A tyrosine in one of the target's loops, with two methionines and a valine nearby, marks the site where this antibody Fv is modelled. The target is a transcription factor zinc-finger domain-containing protein from Gammaproteobacteria, possibly a single domain of it.

Target sequence: MRYRFACSVDEEEDSSMQCPKCYGEMAKVSDDPVRVDQCSECHGLYFAQLDRQILEEIGSDTEIDSGDESLGAEYNEMVYVDCPKCNKMMDQRLTDNPVHIRFELCTSCHSGFLDAGELRQYMTEEYIEGFRALLPGE

Starting antibody: VH: QVQLQESGPGLVKPSQTLSLTCSFSGFSLSDSVYLVGWIRQPSGKGLEWLAYIFSGGSAIYNPSLKSRLTISKDTSKNQVSLKITSVTAADTAVYFCARMEGPKLDYWGQGTLVTVSS VL: DIQMTQSTSSLSASVGDRVTITCRASQRIRNYLAWYQQKPGKAVKLLIYYASSLQSGVPSRFSGSGSGTDYTLTISSLQQEDFATYFCQQLWLRPRTFGQGTKLEIK

Predicted starting complex, target first:
């Protein structure tokens, strides 16, 4: 499935972008430093690219993660998440040491998915080193 | 041409560590599309998943057994291994490895019986 | 944990019969449901994934249907080689869970 935005709900195309977790409609919320889309239903964030360089460019600016944290929590246990760009299973990136971090990353295109609230949490001092360690270098 | 084969000790004494190896061919774990996991079946009972490992090395374990399980991979040898510590008779089962692609376990090994007995 | 229930543990049928096997989830699993065939001493075989998609190489007499919490495997005309145990599995949420199995026996 190719990544793109659909502008019409009346004439569904196979290539309309849907949330890879809940199939809700995705809408662009940022282009800087990278394109980010947010799901209207679960509020999860899809990053067109998520690596250590992108993380540094985001810095402390987590305002794009405006979603309801309670919605994001219920999707953390999904067994299978497809990369919407590559149509292949995303890798699960996780650690319990020293803190619990879990998110999806496509190892083919380095796109990433964070549930609502995860960007806000993982960019904090307690989490940032564990989060960075789970990301590709570029 | 995709094949998986389990190997294990057959008989293990209680309190010992059970070591299993899945050797496979026809695909590679360097391809992020696939992962390999372990499932077991006690005689006459249902299937219970144990662990699986992603191409990037992250492992997911059955929570009820997590303290006793270790899964690892050797991508260059096309092998995935499982260790279960402190075994008891309850660990007697046929052990399978299987490949996951998307929402399916599309290829399984034939299974290897492991008996835990004094 | 999502519990998967196959209410029938054993089923007797004859070659040529139409057979249905059911599987119920304790909550909605959004069609993340697979069906497997198990014969003693042989590798487990995937039949159906994503509730209704037929795996490559599986005969067309096998079909899957259902949604939400209720799913069905159908064998439209039973063959001699179809006598086996059939398991469903949900792949929606961790932990991945299997049904208890339904053994299909020759009558």
């Amino acid at each position: 499935m190719r990544y793109r935005f659909a502008c019409s709900v009346d004439e569904e195309e196979d290539s309309s972008m849907q949330c890879p977790k809940c199939y809700g409609e995705m809408a662009k919320v940022s282009d800087d430093p990278v394109r980010v889309d947010q799901c209207s239903e679960c509020h999860g964030l899809y990053f067109a690219q998520l690596d250590r360089q992108i993380l540094e460019e985001i810095g402390s600016d987590t305002e794009i993660d405006s979603g309801d944290e309670s919605l994001g929590a219920e999707y953390n246990e999904m067994v299978y998440v497809d990369c919407p760009k590559c149509n292949k299973m995303m890798d699960q990136r996780l650690t319990d040491n020293p803190v619990h971090i879990r998110f999806e990353l496509c190892t083919s295109c380095h796109s990433g998915f964070l549930d609502a609230g995860e960007l806000r949490q993982y960019m904090t001092e307690e989490y940032i080193e564990g989060f960075r360690a789970l990301l590709p270098g570029e | 041409q995709v094949q998986l084969q389990e190997s294990g000790p057959g008989l293990v004494k209680p309190s010992q560590t059970l070591s299993l190896t899945c050797s496979f061919s026809g695909f590679s774990l360097s391809d992020s599309v696939y992962l390999v996991g372990w499932i077991r079946q006690p005689s006459g009972k249902g299937l219970e998943w144990l662990a699986y490992i992603f191409s990037g090395g992250s492992a997911i374990y059955n929570p009820s057994l997590k303290s006793r399980l270790t899964i690892s991979k050797d991508t260059s040898k096309n092998q995935v291994s499982l260790k279960i510590t402190s075994v008891t008779a309850a660990d007697t089962a046929v052990y399978f490895c299987a490949r996951m692609e998307g929402p399916k376990l599309d290829y399984w090994g034939q299974g290897t019986l492991v008996t835990v007995s004094s | 944990d999502i519990q998967m229930t196959q209410s029938t543990s054993s089923l007797s049928a004859s070659v040529g019969d139409r057979v249905t096997i059911t599987c119920r989830a304790s909550q909605r699993i959004r069609n993340y449901l697979a069906w497997y065939q198990q014969k003693p001493g042989k590798a487990v075989k995937l039949l159906i994934y994503y509730a209704s998609s037929l795996q490559s190489g599986v005969p067309s007499r096998f079909s899957g249907s259902g949604s939400g919490t209720d799913y069905t495997l159908t064998i439209s005309s039973l063959q001699q080689e179809d006598f086996a145990t059939y398991f469903c599995q949900q792949l929606w949420l961790r932990p991945r869970t299997f049904g208890q199995g339904t053994k299909l026996e020759i009558k």

None of these antibodies has been made or assayed, so every structure and outcome is a prediction. Numbering is sequential along each chain. Antibody residues carry VH or VL, and all others belong to the target. Each design is built on the best so far, called the template.

## Design 1: VH M100L, VL R30A

What do VH M100L and VL R30A do together? VH M100 rests against Y80, the loop tyrosine, while VL R30 only grazes K21, C22 and Y75.

Predicted affinity decreases sharply. The complex cannot be modelled reliably, so there are no new contacts to read, and neither mutation can be singled out.

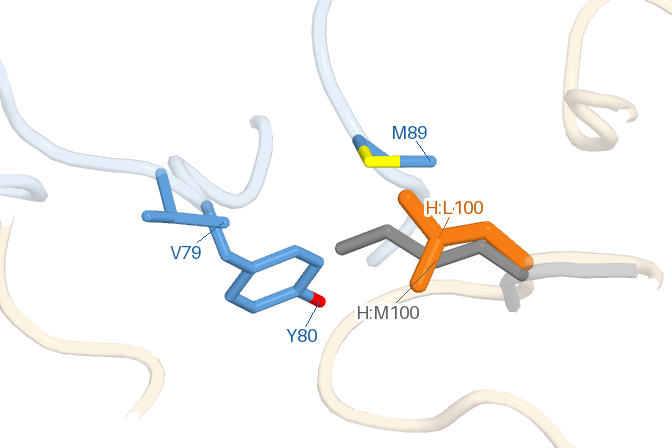
VH M100L overlaid on the template's pose near V79, Y80 and M89, with the old side chain gray, the new one orange and target residues blue. These views use one predicted model apiece and draw its polar contacts as dashes; the description keeps to bonds found in a majority of the models.

## Design 2: VH V33N, VL Y32F

How does the site respond to VH V33N with VL Y32F? VH V33 brushes K88 and M89, and VL Y32 hydrogen-bonds to Y23.

The calculation favors this pair, which becomes the template. VH N33 lies against K88 and hydrogen-bonds to the M89 backbone, while VL F32 keeps only faint contact with Y23. The amide's new bond may outweigh the lost hydroxyl, though neither mutation is tested alone.

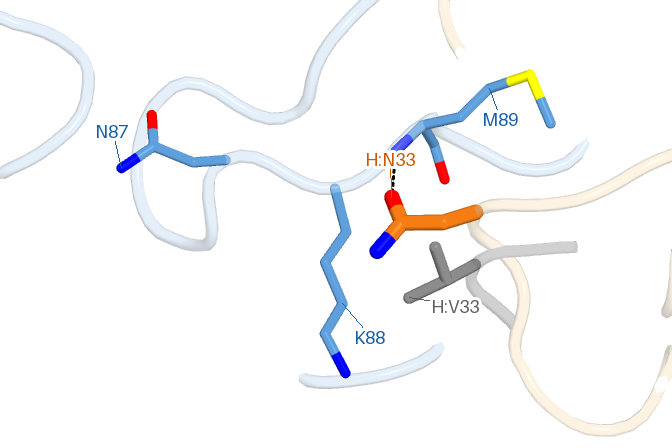
VH V33N beside N87, K88 and M89.

## Design 3: VH G102P, VL L93K

What follows from VH G102P and VL L93K? The glycine, in CDR-H3, just reaches Y80, and the leucine, in CDR-L3, sits on E77 and M78.

The combination is predicted to be strongly deleterious, and its placement is uncertain. Proline may distort CDR-H3, or lysine may replace leucine's nonpolar contact poorly.

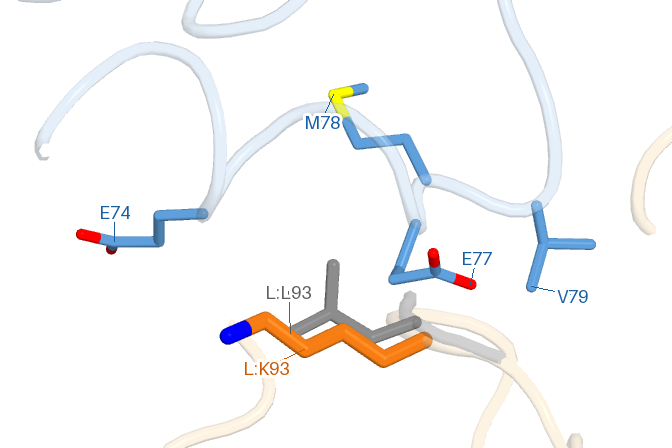
VL L93K overlaid on the template's pose near E74, E77, M78 and V79.

## Design 4: VH L35P, VH F54M

How do VH L35P and VH F54M fare? VH L35 contacts M89, and the ring of VH F54 covers D91 and Q92.

They are heavily disfavored by the calculation, which finds no dependable binding mode. Backbone strain from proline and loss of the flat ring are both plausible causes.

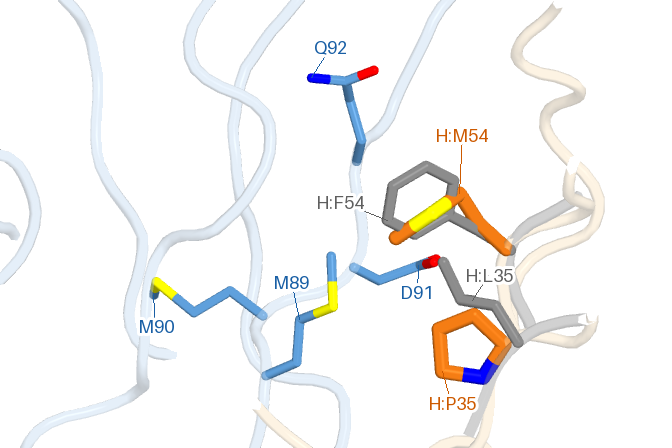
VH F54M and VH L35P with M89, M90, D91 and Q92.

## Design 5: VH F54Y, VL L93R

What if VH F54Y adds a hydroxyl and VL L93R a charge? The phenylalanine meets D91 and Q92, and the leucine meets E77 and M78.

A large decrease in predicted affinity follows, without a trustworthy structure. Both designs with a positive charge at VL 93 fare badly despite nearby E77. This hints that leucine's packing matters more, although each carries a second mutation.

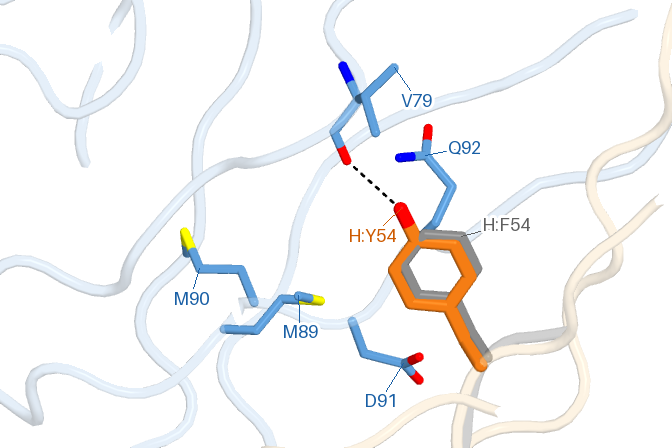
VH F54Y near V79, M89, D91 and Q92.

## Design 6: VH L35V, VH S58N

What is the effect of VH L35V with VH S58N? VH L35 leans on M89, while VH S58 touches L94 and hydrogen-bonds to the backbone of Q92 and L94.

The pair is predicted to be highly deleterious, leaving the interface unresolved. Valine may fall short of M89, or asparagine may be too long for serine's backbone bonds.

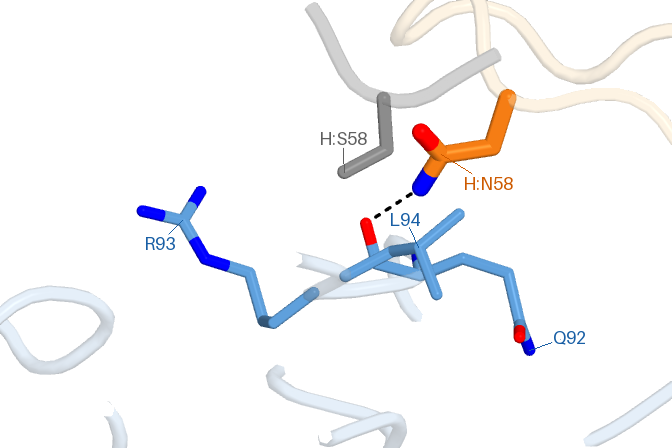
VH S58N alongside Q92, R93 and L94.

## Design 7: VH G102L

What does VH G102L do alone? The glycine makes only glancing contact with Y80.

Predicted affinity decreases steeply, and no clear pose emerges. Contacts do not explain so large an effect. The loop probably needs glycine's small size or its unusual backbone angles.

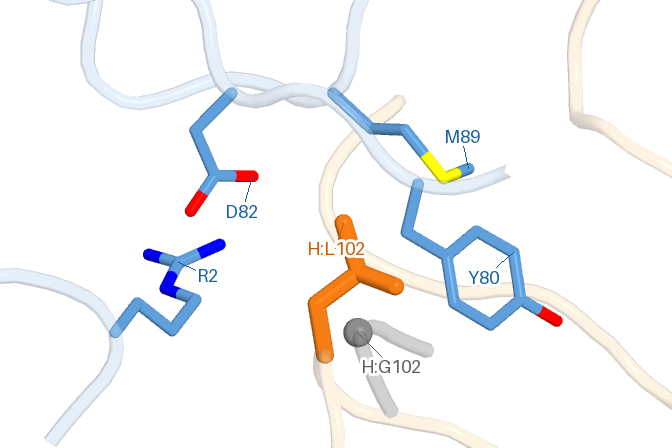
VH G102L with R2, Y80, D82 and M89.

## Design 8: VH M100F

How does an aromatic ring, from VH M100F, compare with the methionine that lies against Y80?

The calculation disfavors it. VH F100 has no stable target contact, and VH N33 loses its bond to the M89 backbone. A flexible, unbranched chain seems to fit where a rigid ring does not, which is also consistent with the leucine of design 1.

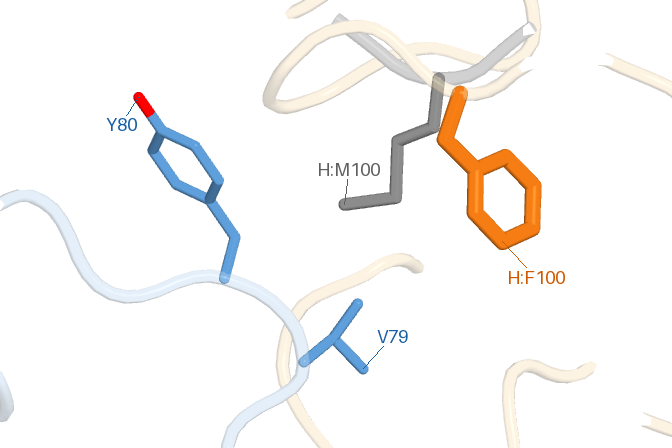
VH M100F near V79 and Y80.

## Design 9: VL R94Y

What happens with VL R94Y? The arginine forms a salt bridge and a backbone hydrogen bond with E77, and lies along E77 and V79. It also bonds to Q92 and the backbone of N76 and M78, and sits near the positive R102.

Predicted affinity increases, and this design becomes the template. VL Y94 keeps the backbone bond to E77 and nestles against M78, V79 and R102. Several VH contacts shift too, with new bonds from VH S32 to K88 and from VH S55 to D91. Ring packing and relief of charge repulsion probably outweigh the lost polar contacts.

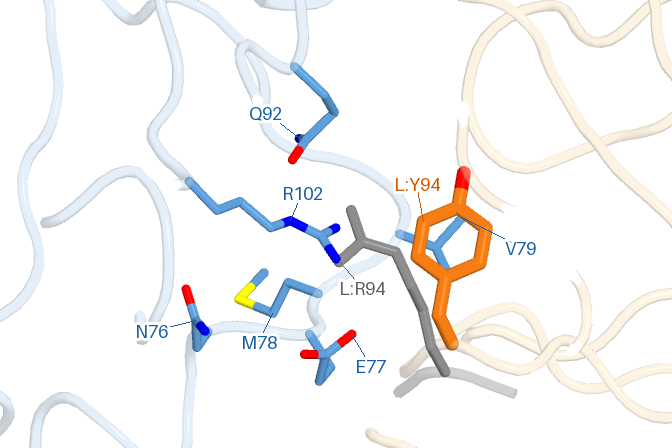
VL R94Y among N76, E77, M78, V79, Q92 and R102.

## Design 10: VH N33M, VH G102A

Where do VH N33M and VH G102A lead? VH N33 contacts K88 and bonds to the M89 backbone, while VH G102 skims Y80.

They are strongly disfavored by the calculation, with no reliable complex. Methionine cannot supply the amide's hydrogen bond, and even alanine may disturb the glycine position, but the two effects cannot be separated.

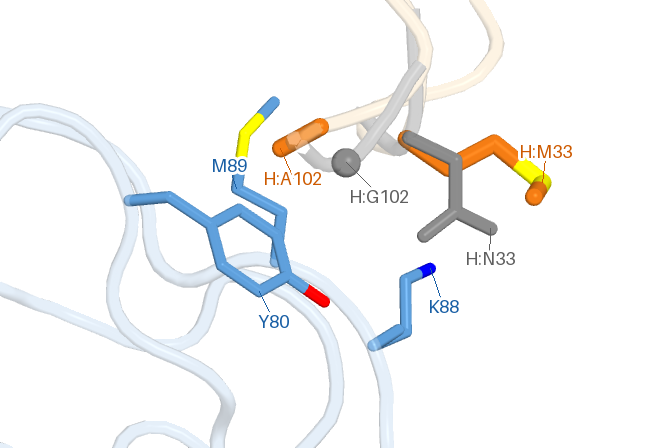
VH N33M and VH G102A overlaid on the template's pose near Y80, K88 and M89.

## Design 11: VH S32R, VH N33P

How does CDR-H1 take VH S32R and VH N33P? The serine hydrogen-bonds to K88 and T107, and the asparagine engages K88 and the M89 backbone.

Predicted affinity decreases greatly, and the antibody's position is uncertain. Arginine may be repelled by K88, while proline removes the amide and constrains the loop.

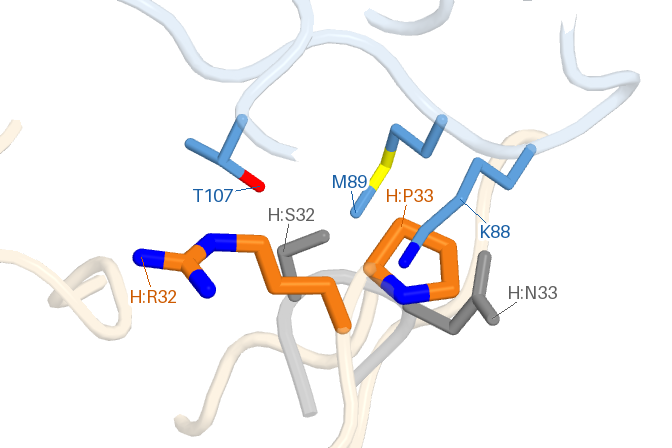
VH S32R and VH N33P overlaid on the template's pose near K88, M89 and T107.

## Design 12: VH S32F, VH S55R

What comes of enlarging two serines through VH S32F and VH S55R? The first bonds to K88 and T107, and the second, through its backbone, to D91.

This is predicted to be severely deleterious, and no credible interface forms. One or both positions may lack room for a large side chain.

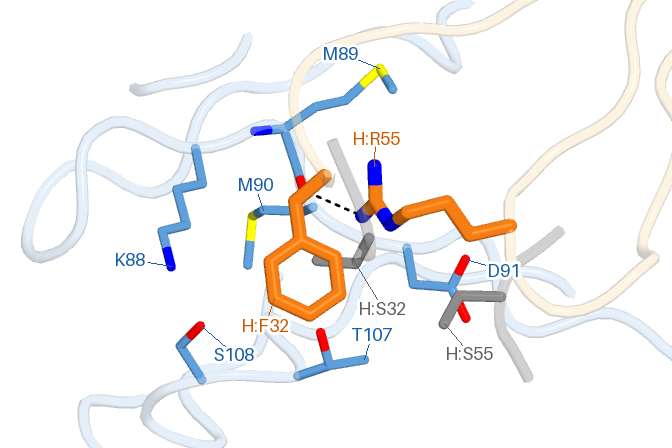
VH S32F and VH S55R with K88, M89, D91 and T107.

## Design 13: VH N33R, VH I60T

What do VH N33R and VH I60T change? VH N33 holds K88 and the M89 backbone, whereas VH I60 scarcely reaches E77 and R102.

Predicted affinity decreases. VH R33 only brushes M89, and VH T60 lightly touches L94 and R102. Loss of the asparagine's contacts is the likelier cause, though it is not isolated.

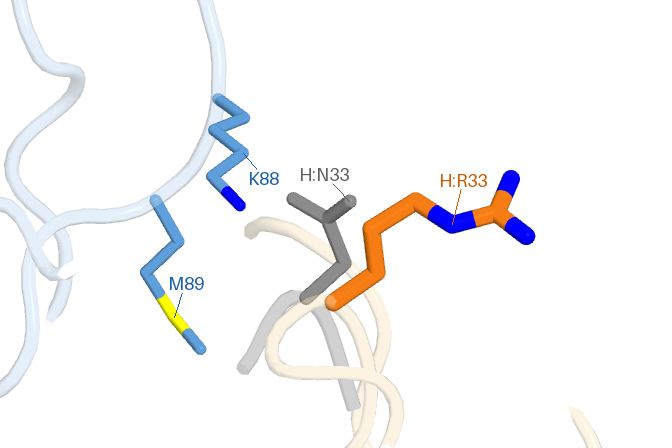
VH N33R beside K88 and M89.

## Design 14: VH A59T, VL R96L

How do VH A59T and VL R96L compare with the template? VH A59 grazes L94, and VL R96 presses on V79.

The pair is predicted to be beneficial and is carried forward. Both new residues keep those same partners. Elsewhere, VH S58 gains bonds to D91 and the Q92 backbone, and VH E101 gains one to Y3, while VH S32 loses both its bonds and VH F54 leaves L94. Leucine plausibly suits nonpolar V79 better than arginine does, but the threonine may contribute too.

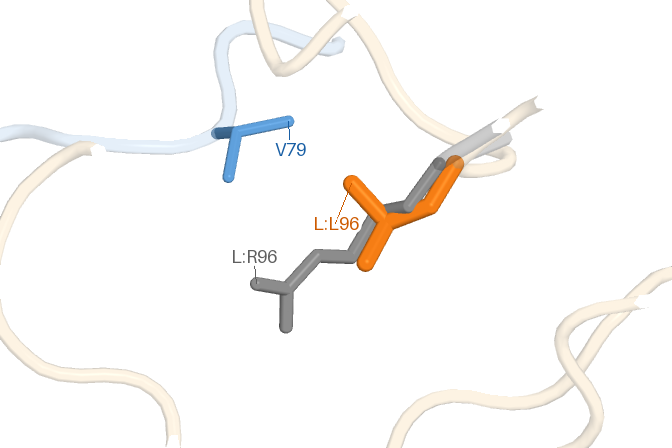
VL R96L next to V79.

## Design 15: VL W92F

What difference does the smaller ring of VL W92F make? The tryptophan rests on Y75 and M78 and shares a backbone hydrogen bond with V79.

The mutation is predicted to be about neutral, so the template stays. VL F92 preserves all three contacts, suggesting that one ring suffices. On the VH side, some hydrogen bonds are gained and others lost.

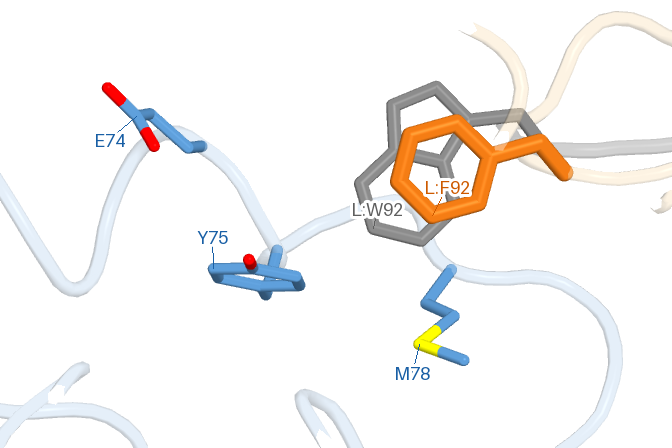
VL W92F near E74, Y75 and M78.

## What the predictions favor

Design 14 is the best overall, with predicted affinity far above the start. It carries VH V33N, VH A59T, VL Y32F, VL R94Y and VL R96L.

Final antibody: VH: QVQLQESGPGLVKPSQTLSLTCSFSGFSLSDSNYLVGWIRQPSGKGLEWLAYIFSGGSTIYNPSLKSRLTISKDTSKNQVSLKITSVTAADTAVYFCARMEGPKLDYWGQGTLVTVSS VL: DIQMTQSTSSLSASVGDRVTITCRASQRIRNFLAWYQQKPGKAVKLLIYYASSLQSGVPSRFSGSGSGTDYTLTISSLQQEDFATYFCQQLWLYPLTFGQGTKLEIK

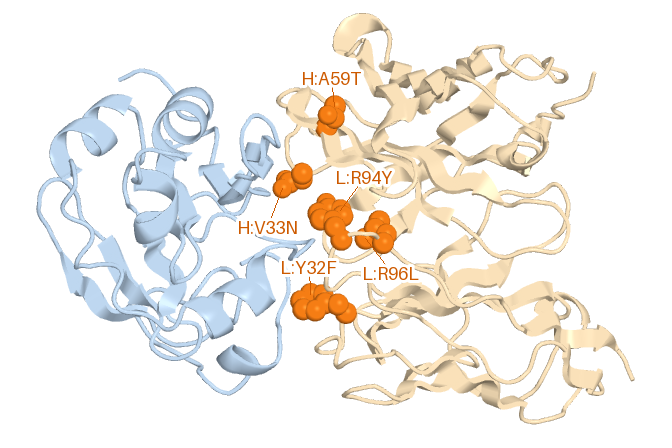
The final complex, with the target pale blue, the antibody pale orange and side chains that differ from the start as orange spheres.

The predictions favor a CDR-L3 that pairs with the backbone of E77 and V79 and covers that stretch with uncharged side chains: tryptophan or phenylalanine at VL 92, tyrosine at VL 94, and leucine at VL 93 and VL 96. Nearby, VH P103 and VL F32 lie against Y80.

Around M89 to Q92, they favor asparagine at VH 33 and serine at VH 58 for bonds to the target backbone, with VH L35, VH F54 and a flexible VH M100 for packing. Modelled salt bridges join VL R30 to E74, VH K66 to D96 and VH E101 to R2.

The clearest things to avoid are bulk at VH 102, a ring at VH 100 and arginine at VL 94, beside R102. Paired mutations also argue, less directly, against positive charge at VL 93, large residues at VH 32, and proline at VH 33 or VH 35.